# Nanobody changes against a phosphoribosyl-AMP cyclohydrolase

The target is phosphoribosyl-AMP cyclohydrolase from Caulobacter sp.

Target sequence: MTVSSIFPPAADKTALERGAAIMPRFDANGLVAAIAQHADTGEILMFAWMNDEALKLTLDTGIAHYFSRSRNSLWKKGETSGQLQIVTELRIDCDQDAVLIKVRPQGDGGACHVGFRSCFYRVWENGALVEREA

Starting nanobody, numbered sequentially along the chain: DVQLVESGGGLVQAGGSLGLSCAASGTTIEYNFMGWYRQAPGKQREMVATSRYGRSPIYADSAKGRFTISRDNAKNTVYLQMNSLKPEDTAVYYCNYRVGLGDHDEIGYWGQGTQVTVSS

Every structure and outcome here is a computed prediction, with nothing measured at the bench.

## CDR1 and CDR3 around target His113 and Val114

The first mutant changes binder Phe33 to Tyr and Arg98 to His. Phe33, in CDR1, rests against target Val114 and Gly115. Arg98, in CDR3, lies along target Ser81 and Gln83, hydrogen bonds to Gln83 and forms a salt bridge with Asp108. Predicted binding is reduced, and the starting design remains the baseline. The mutant cannot be placed reliably on the target. Histidine, shorter and mostly neutral, is a poor candidate for the salt bridge, but the added hydroxyl at 33 could also be responsible.

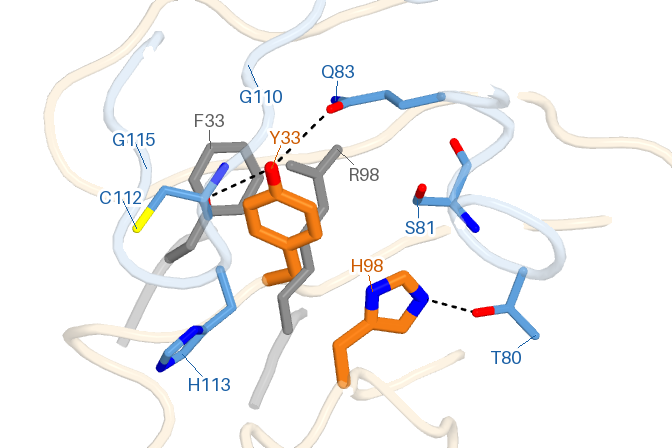
Phe33 to Tyr and Arg98 to His near target Ser81, Gln83 and Gly115, with old side chains gray, new ones orange and target residues blue. In every panel, a dashed line is a polar contact in that particular model; the text counts only contacts that most of the models share.

Next come Gly100 to Arg and Gly102 to Tyr in CDR3. Gly100 only grazes target His113, as Gly102 does Ser68 and Ser70. The pair is predicted to be tolerated, but is not kept. The modelled placement is uncertain, so it cannot show whether either side chain finds a partner.

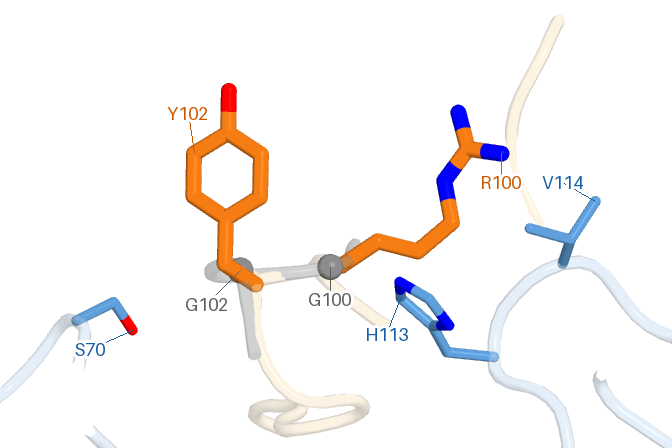
Gly100 to Arg and Gly102 to Tyr beside target Ser70, His113 and Val114.

Binder Phe33 to Tyr is now paired with Gly100 to Leu, replacing the ring against target Val114 and Gly115 and the glycine near His113. The result is a predicted loss, with no dependable pose. Both mutants containing Tyr33 fare poorly, which suggests that extra size or polarity is unwelcome there, though neither isolates it.

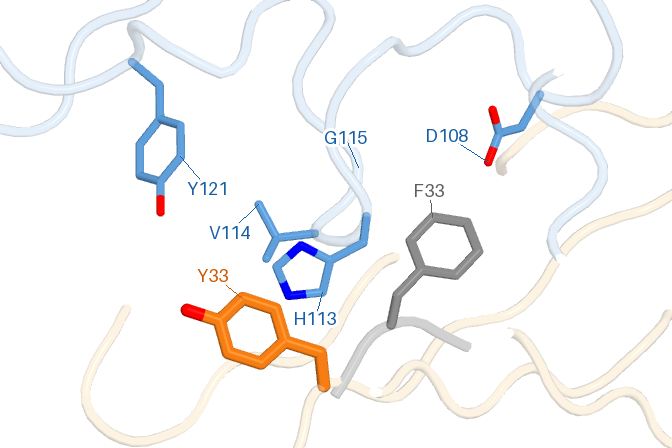
Phe33 to Tyr with target His113, Val114 and Gly115.

## CDR3 along target Ser68 to Gln83

The next mutant combines binder Arg98 to Lys with Asp103 to Phe. Arg98 contacts target Ser81, Gln83 and Asp108, while Asp103 holds target Arg69 through a salt bridge and a hydrogen bond to its backbone. This combination is predicted to be damaging. The new contacts are too uncertain to read. Lysine keeps the charge but lacks arginine's broad hydrogen-bonding head, and phenylalanine cannot form a salt bridge, so either change could be costly.

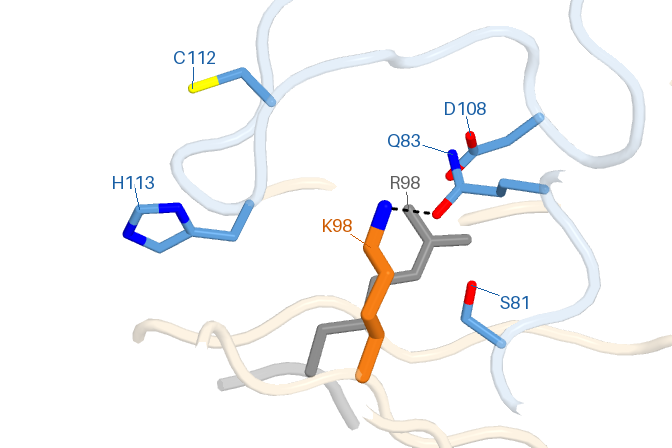
Arg98 to Lys among target Ser81, Gln83 and Asp108.

Further along CDR3, the changes are Asp105 to Val and Gly108 to Tyr. Asp105 hydrogen bonds to target Ser68, leans on Trp75 and pairs with Arg71. The backbone of Gly108 bonds to target Thr80. Predicted binding is reduced, and the baseline stands. No reliable complex emerges. Valine may leave polar partners unsatisfied, or tyrosine may disturb a close backbone approach that glycine allows.

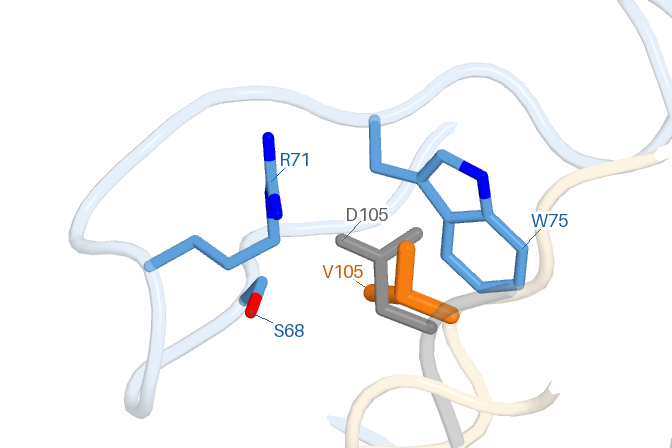
Asp105 to Val beside target Ser68, Arg71 and Trp75.

Another mutant takes binder Asp105 to Gln and Ile107 to Gln. Asp105 sits among target Ser68, Arg71 and Trp75, and Ile107 scarcely reaches Thr80. This is a predicted gain, and both changes enter the baseline. Gln105 hydrogen bonds to target Arg71 and lies against it and Trp75, while Gln107 settles on Thr80. Framework Tyr37 gains a hydrogen bond to target Gln83, and both it and Met47 meet target Gly107. Binder Leu101 loses its bond to Ser70, and Asp103 its salt bridge with Arg69. Long, neutral polar side chains may seat the loop better, though neither change can be credited alone.

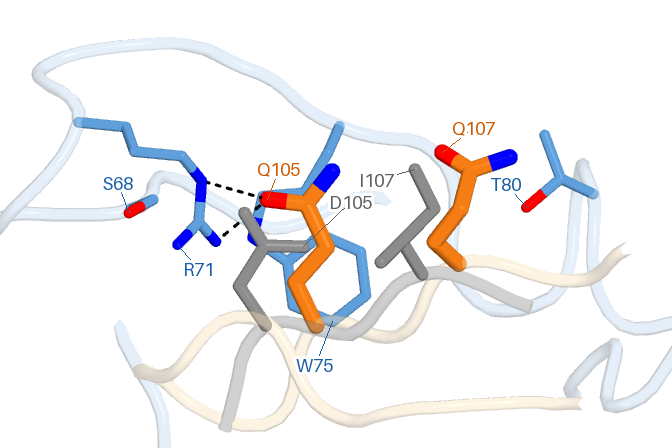
Asp105 to Gln and Ile107 to Gln with target Ser68, Arg71, Trp75 and Thr80.

## The three CDRs at target His113 to Phe116 and Arg69 to Arg71

Binder Phe33 to Val comes with Arg55 to Lys. In this baseline, Phe33 covers target His113, Val114 and Gly115, and Arg55 of CDR2 rests on Phe116. Predicted binding is greatly improved, making this the baseline. Val33 touches only Val114, and Lys55 keeps Phe116 while adding a salt bridge to target Glu133. Binder Ile58 loses contact with target Asp108. The gain may reflect less crowding at 33, the new charge pair, or both.

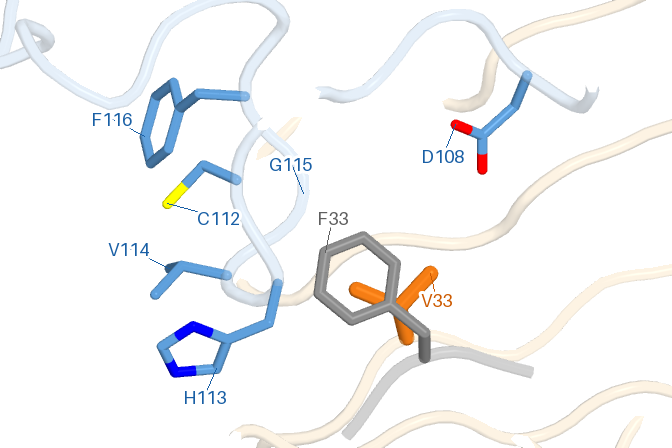
Phe33 to Val against target His113, Val114, Gly115 and Phe116.

In CDR3, Gly100 to Lys is tried with Asp103 to Glu. Gly100 brushes target His113, and Asp103 hydrogen bonds to Ser68, Ser70 and the backbone of Arg69 and Ser70. Predicted binding is essentially unchanged, so the baseline stays. Lys100 lies against His113, Glu103 forms a salt bridge with Arg69, and binder Leu101 gains packing against target Arg71. However, the serine bonds disappear, as do hydrogen bonds from binder Leu101, Gly102 and Gln105 to Arg71. These exchanges appear to cancel.

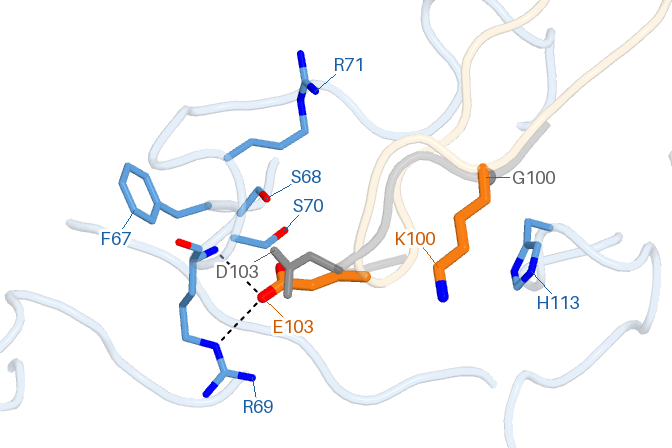
Asp103 to Glu and Gly100 to Lys near target Ser68, Arg69, Ser70 and His113.

The following changes are binder Arg52 to Thr and Leu101 to Arg. Arg52 bonds to the backbone of target Gly115 and pairs with Glu133, while the Leu101 backbone bonds to Arg71. The mutant is predicted to be damaging and is dropped. Thr52 still touches Gly115 and bonds to the Val114 backbone, but offers no salt bridge. Arg101 puts a positive charge beside target Arg71, which loses its bonds to binder residues 101, 102 and 105. Lost attraction and added repulsion are both plausible causes.

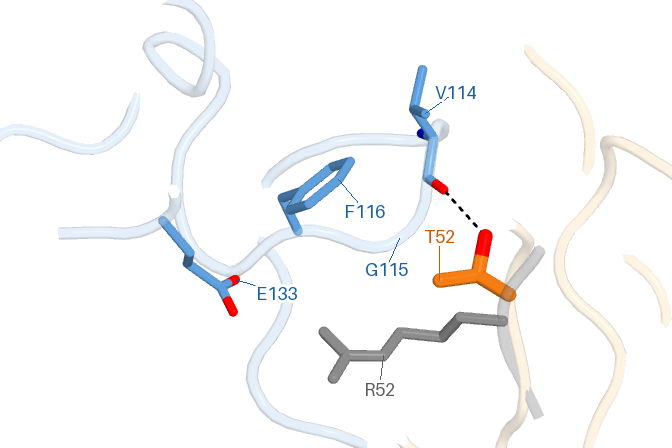
Arg52 to Thr with target Val114, Gly115, Phe116 and Glu133.

Next are binder Val33 to Ala and Gly54 to Arg. Val33 contacts target Val114, and Gly54 has no consistent partner. The pair is predicted to be advantageous and is carried forward. Ala33 makes a backbone-to-backbone hydrogen bond with target His113. Binder Asn96 and Arg98 gain bonds to the backbones of target Ser81 and Cys112, respectively, and Arg98 also meets His113, although Lys55 gives up Glu133. Arg54 finds no lasting contact, so a closer approach allowed by alanine seems the likelier explanation, but a longer-range charge effect remains possible.

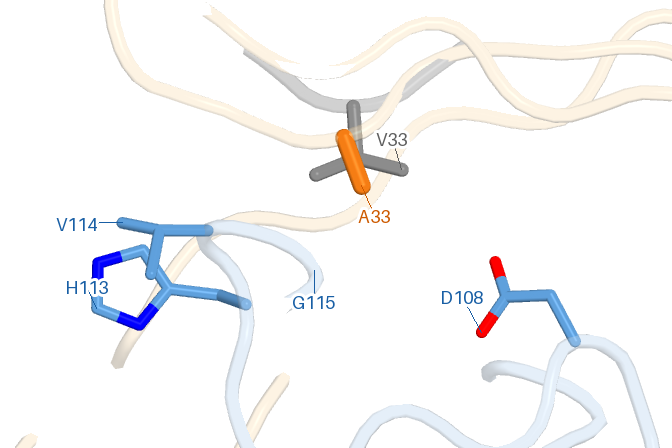
Val33 to Ala beside target His113, Val114 and Gly115.

## CDR3 between target Arg71, Thr80 and Cys112

Binder Arg98 to Asn is combined with Leu101 to Phe. Arg98 now touches target Ser81, Gln83 and His113, pairs with Asp108 and bonds to the Cys112 backbone. Leu101 rests on target Arg71 and bonds to it through its own backbone. A large predicted loss follows, leaving the baseline in place. The mutant has no trustworthy pose. Short, neutral asparagine probably cannot sustain the arginine's network, though the ring at 101 may contribute.

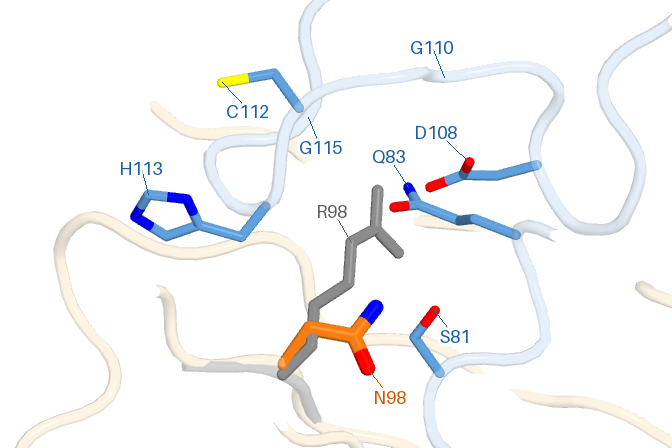
Arg98 to Asn among target Ser81, Gln83, Asp108, Cys112 and His113.

Binder Leu101 to Arg is then paired with Glu106 to Gln. Leu101 contacts target Arg71, and Glu106 hydrogen bonds to Ser81. Predicted binding is reduced, and neither change is kept. Arg101 retains the backbone bond but again brings like charges together. Gln106 leaves Ser81, bonds to target Thr80 and the backbones of Gly110 and Ala111, and lies against Cys112 and His113. Binder Arg98 loses its bond to Cys112, and His104 its contact with Trp75. Repulsion fits both Arg101 mutants, although Gln106 may also unsettle its neighbours.

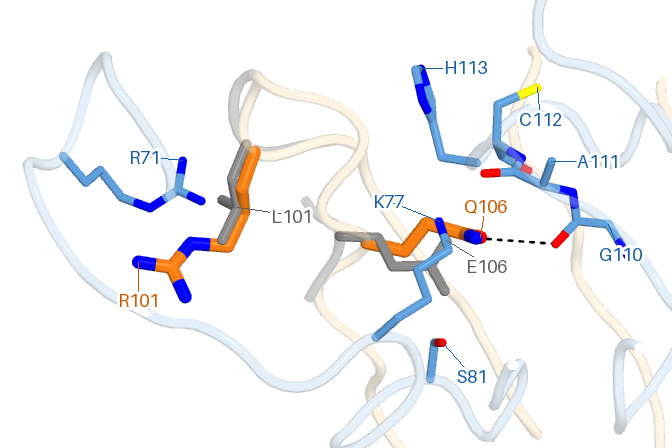
Glu106 to Gln and Leu101 to Arg with target Arg71, Ser81, Cys112 and His113.

The next mutant carries binder Val99 to Thr and Gly108 to Gln. Val99 makes only glancing contact with target His113, while the Gly108 backbone bonds to Thr80. It is predicted to be severely damaging and is set aside. Its placement is too doubtful for contacts to explain why. Both replacements of Gly108 accompany losses, hinting that this position needs glycine's small size or flexibility.

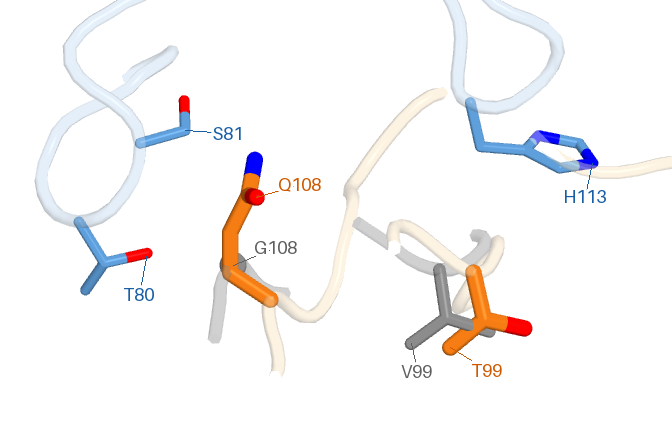
Gly108 to Gln and Val99 to Thr near target Thr80, Ser81 and His113.

## The CDR1 edge and the target's Met46 and Trp75 patch

Binder Asn32 to Pro accompanies His104 to Gly. Asn32 skims target His113 and Val114. His104 nestles among target Met46, Trp75 and Cys119, hydrogen bonds to the Phe47 backbone, and uses its own backbone to bond to Lys77. The outcome is a predicted loss, so the baseline holds. Pro32 remains peripheral, Gly104 keeps only the Lys77 bond, and binder Arg98 loses its bond to Cys112. Removing the ring from this patch is the likely cost.

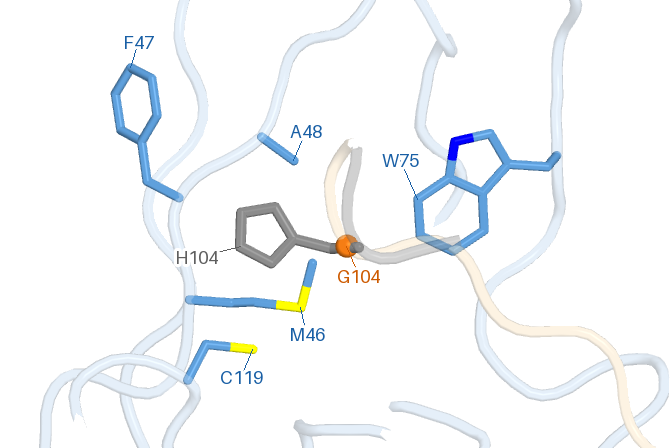
His104 to Gly with target Met46, Phe47, Trp75 and Cys119.

At the same binder positions, Asn32 to Ser and His104 to Met replace the light touch on target His113 and Val114 and the ring bonded to Phe47. Predicted binding is again reduced. Met104 fills the space among target Met46, Ala48, Trp75 and Cys119 but makes neither hydrogen bond. Ser32 has no stable contact, and binder Ala33 loses its bond to His113. Hydrophobic filling alone may be insufficient, though the CDR1 disturbance could also matter.

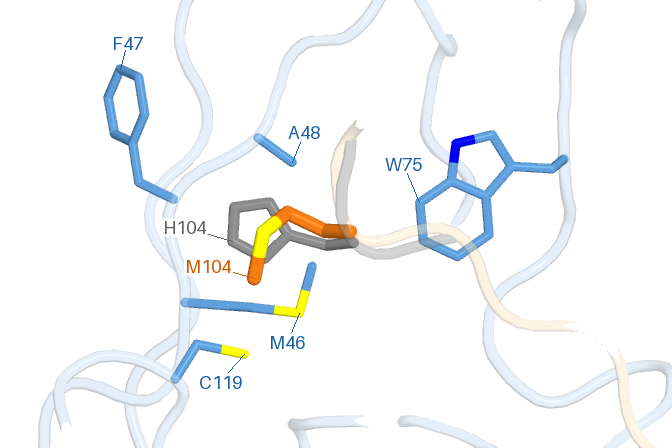
His104 to Met among target Met46, Phe47, Ala48, Trp75 and Cys119.

## The whole interface

The best design carries Phe33 to Ala, Gly54 to Arg, Arg55 to Lys, Asp105 to Gln and Ile107 to Gln. Its predicted binding is greatly improved over the start, and its interface is modelled with confidence.

Final sequence: DVQLVESGGGLVQAGGSLGLSCAASGTTIEYNAMGWYRQAPGKQREMVATSRYRKSPIYADSAKGRFTISRDNAKNTVYLQMNSLKPEDTAVYYCNYRVGLGDHQEQGYWGQGTQVTVSS

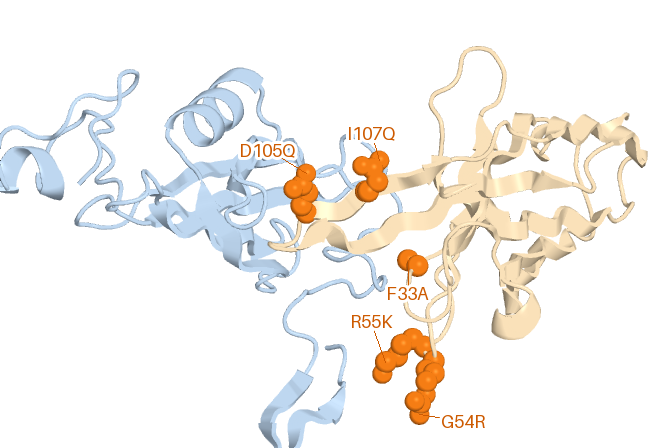
The final complex, with the target pale blue, the binder pale orange and side chains that differ from the start as orange spheres.

Because the changes come in pairs, preferences at single positions are inferences. The predictions favor an interface carried mainly by CDR3: arginine at 98 facing target Asp108, histidine at 104 for both packing and hydrogen bonding, and glycine at 108 beside target Thr80. They also favor an acidic residue at 103 near target Arg69, glutamate at 106 against Ser81, and glutamines at 105 and 107 against Trp75 and Thr80.

Outside CDR3, they favor a small side chain at binder 33, letting the backbone approach target His113, and arginine at 52 opposite Glu133. Binder Lys55, Tyr37, Met47, Thr50 and Trp110 supply supporting contacts. The predictions argue against a bulky ring at 33, a positive charge at 101 next to target Arg71, a large side chain at binder 108, and any change that gives up the polar contacts of Arg98 or His104.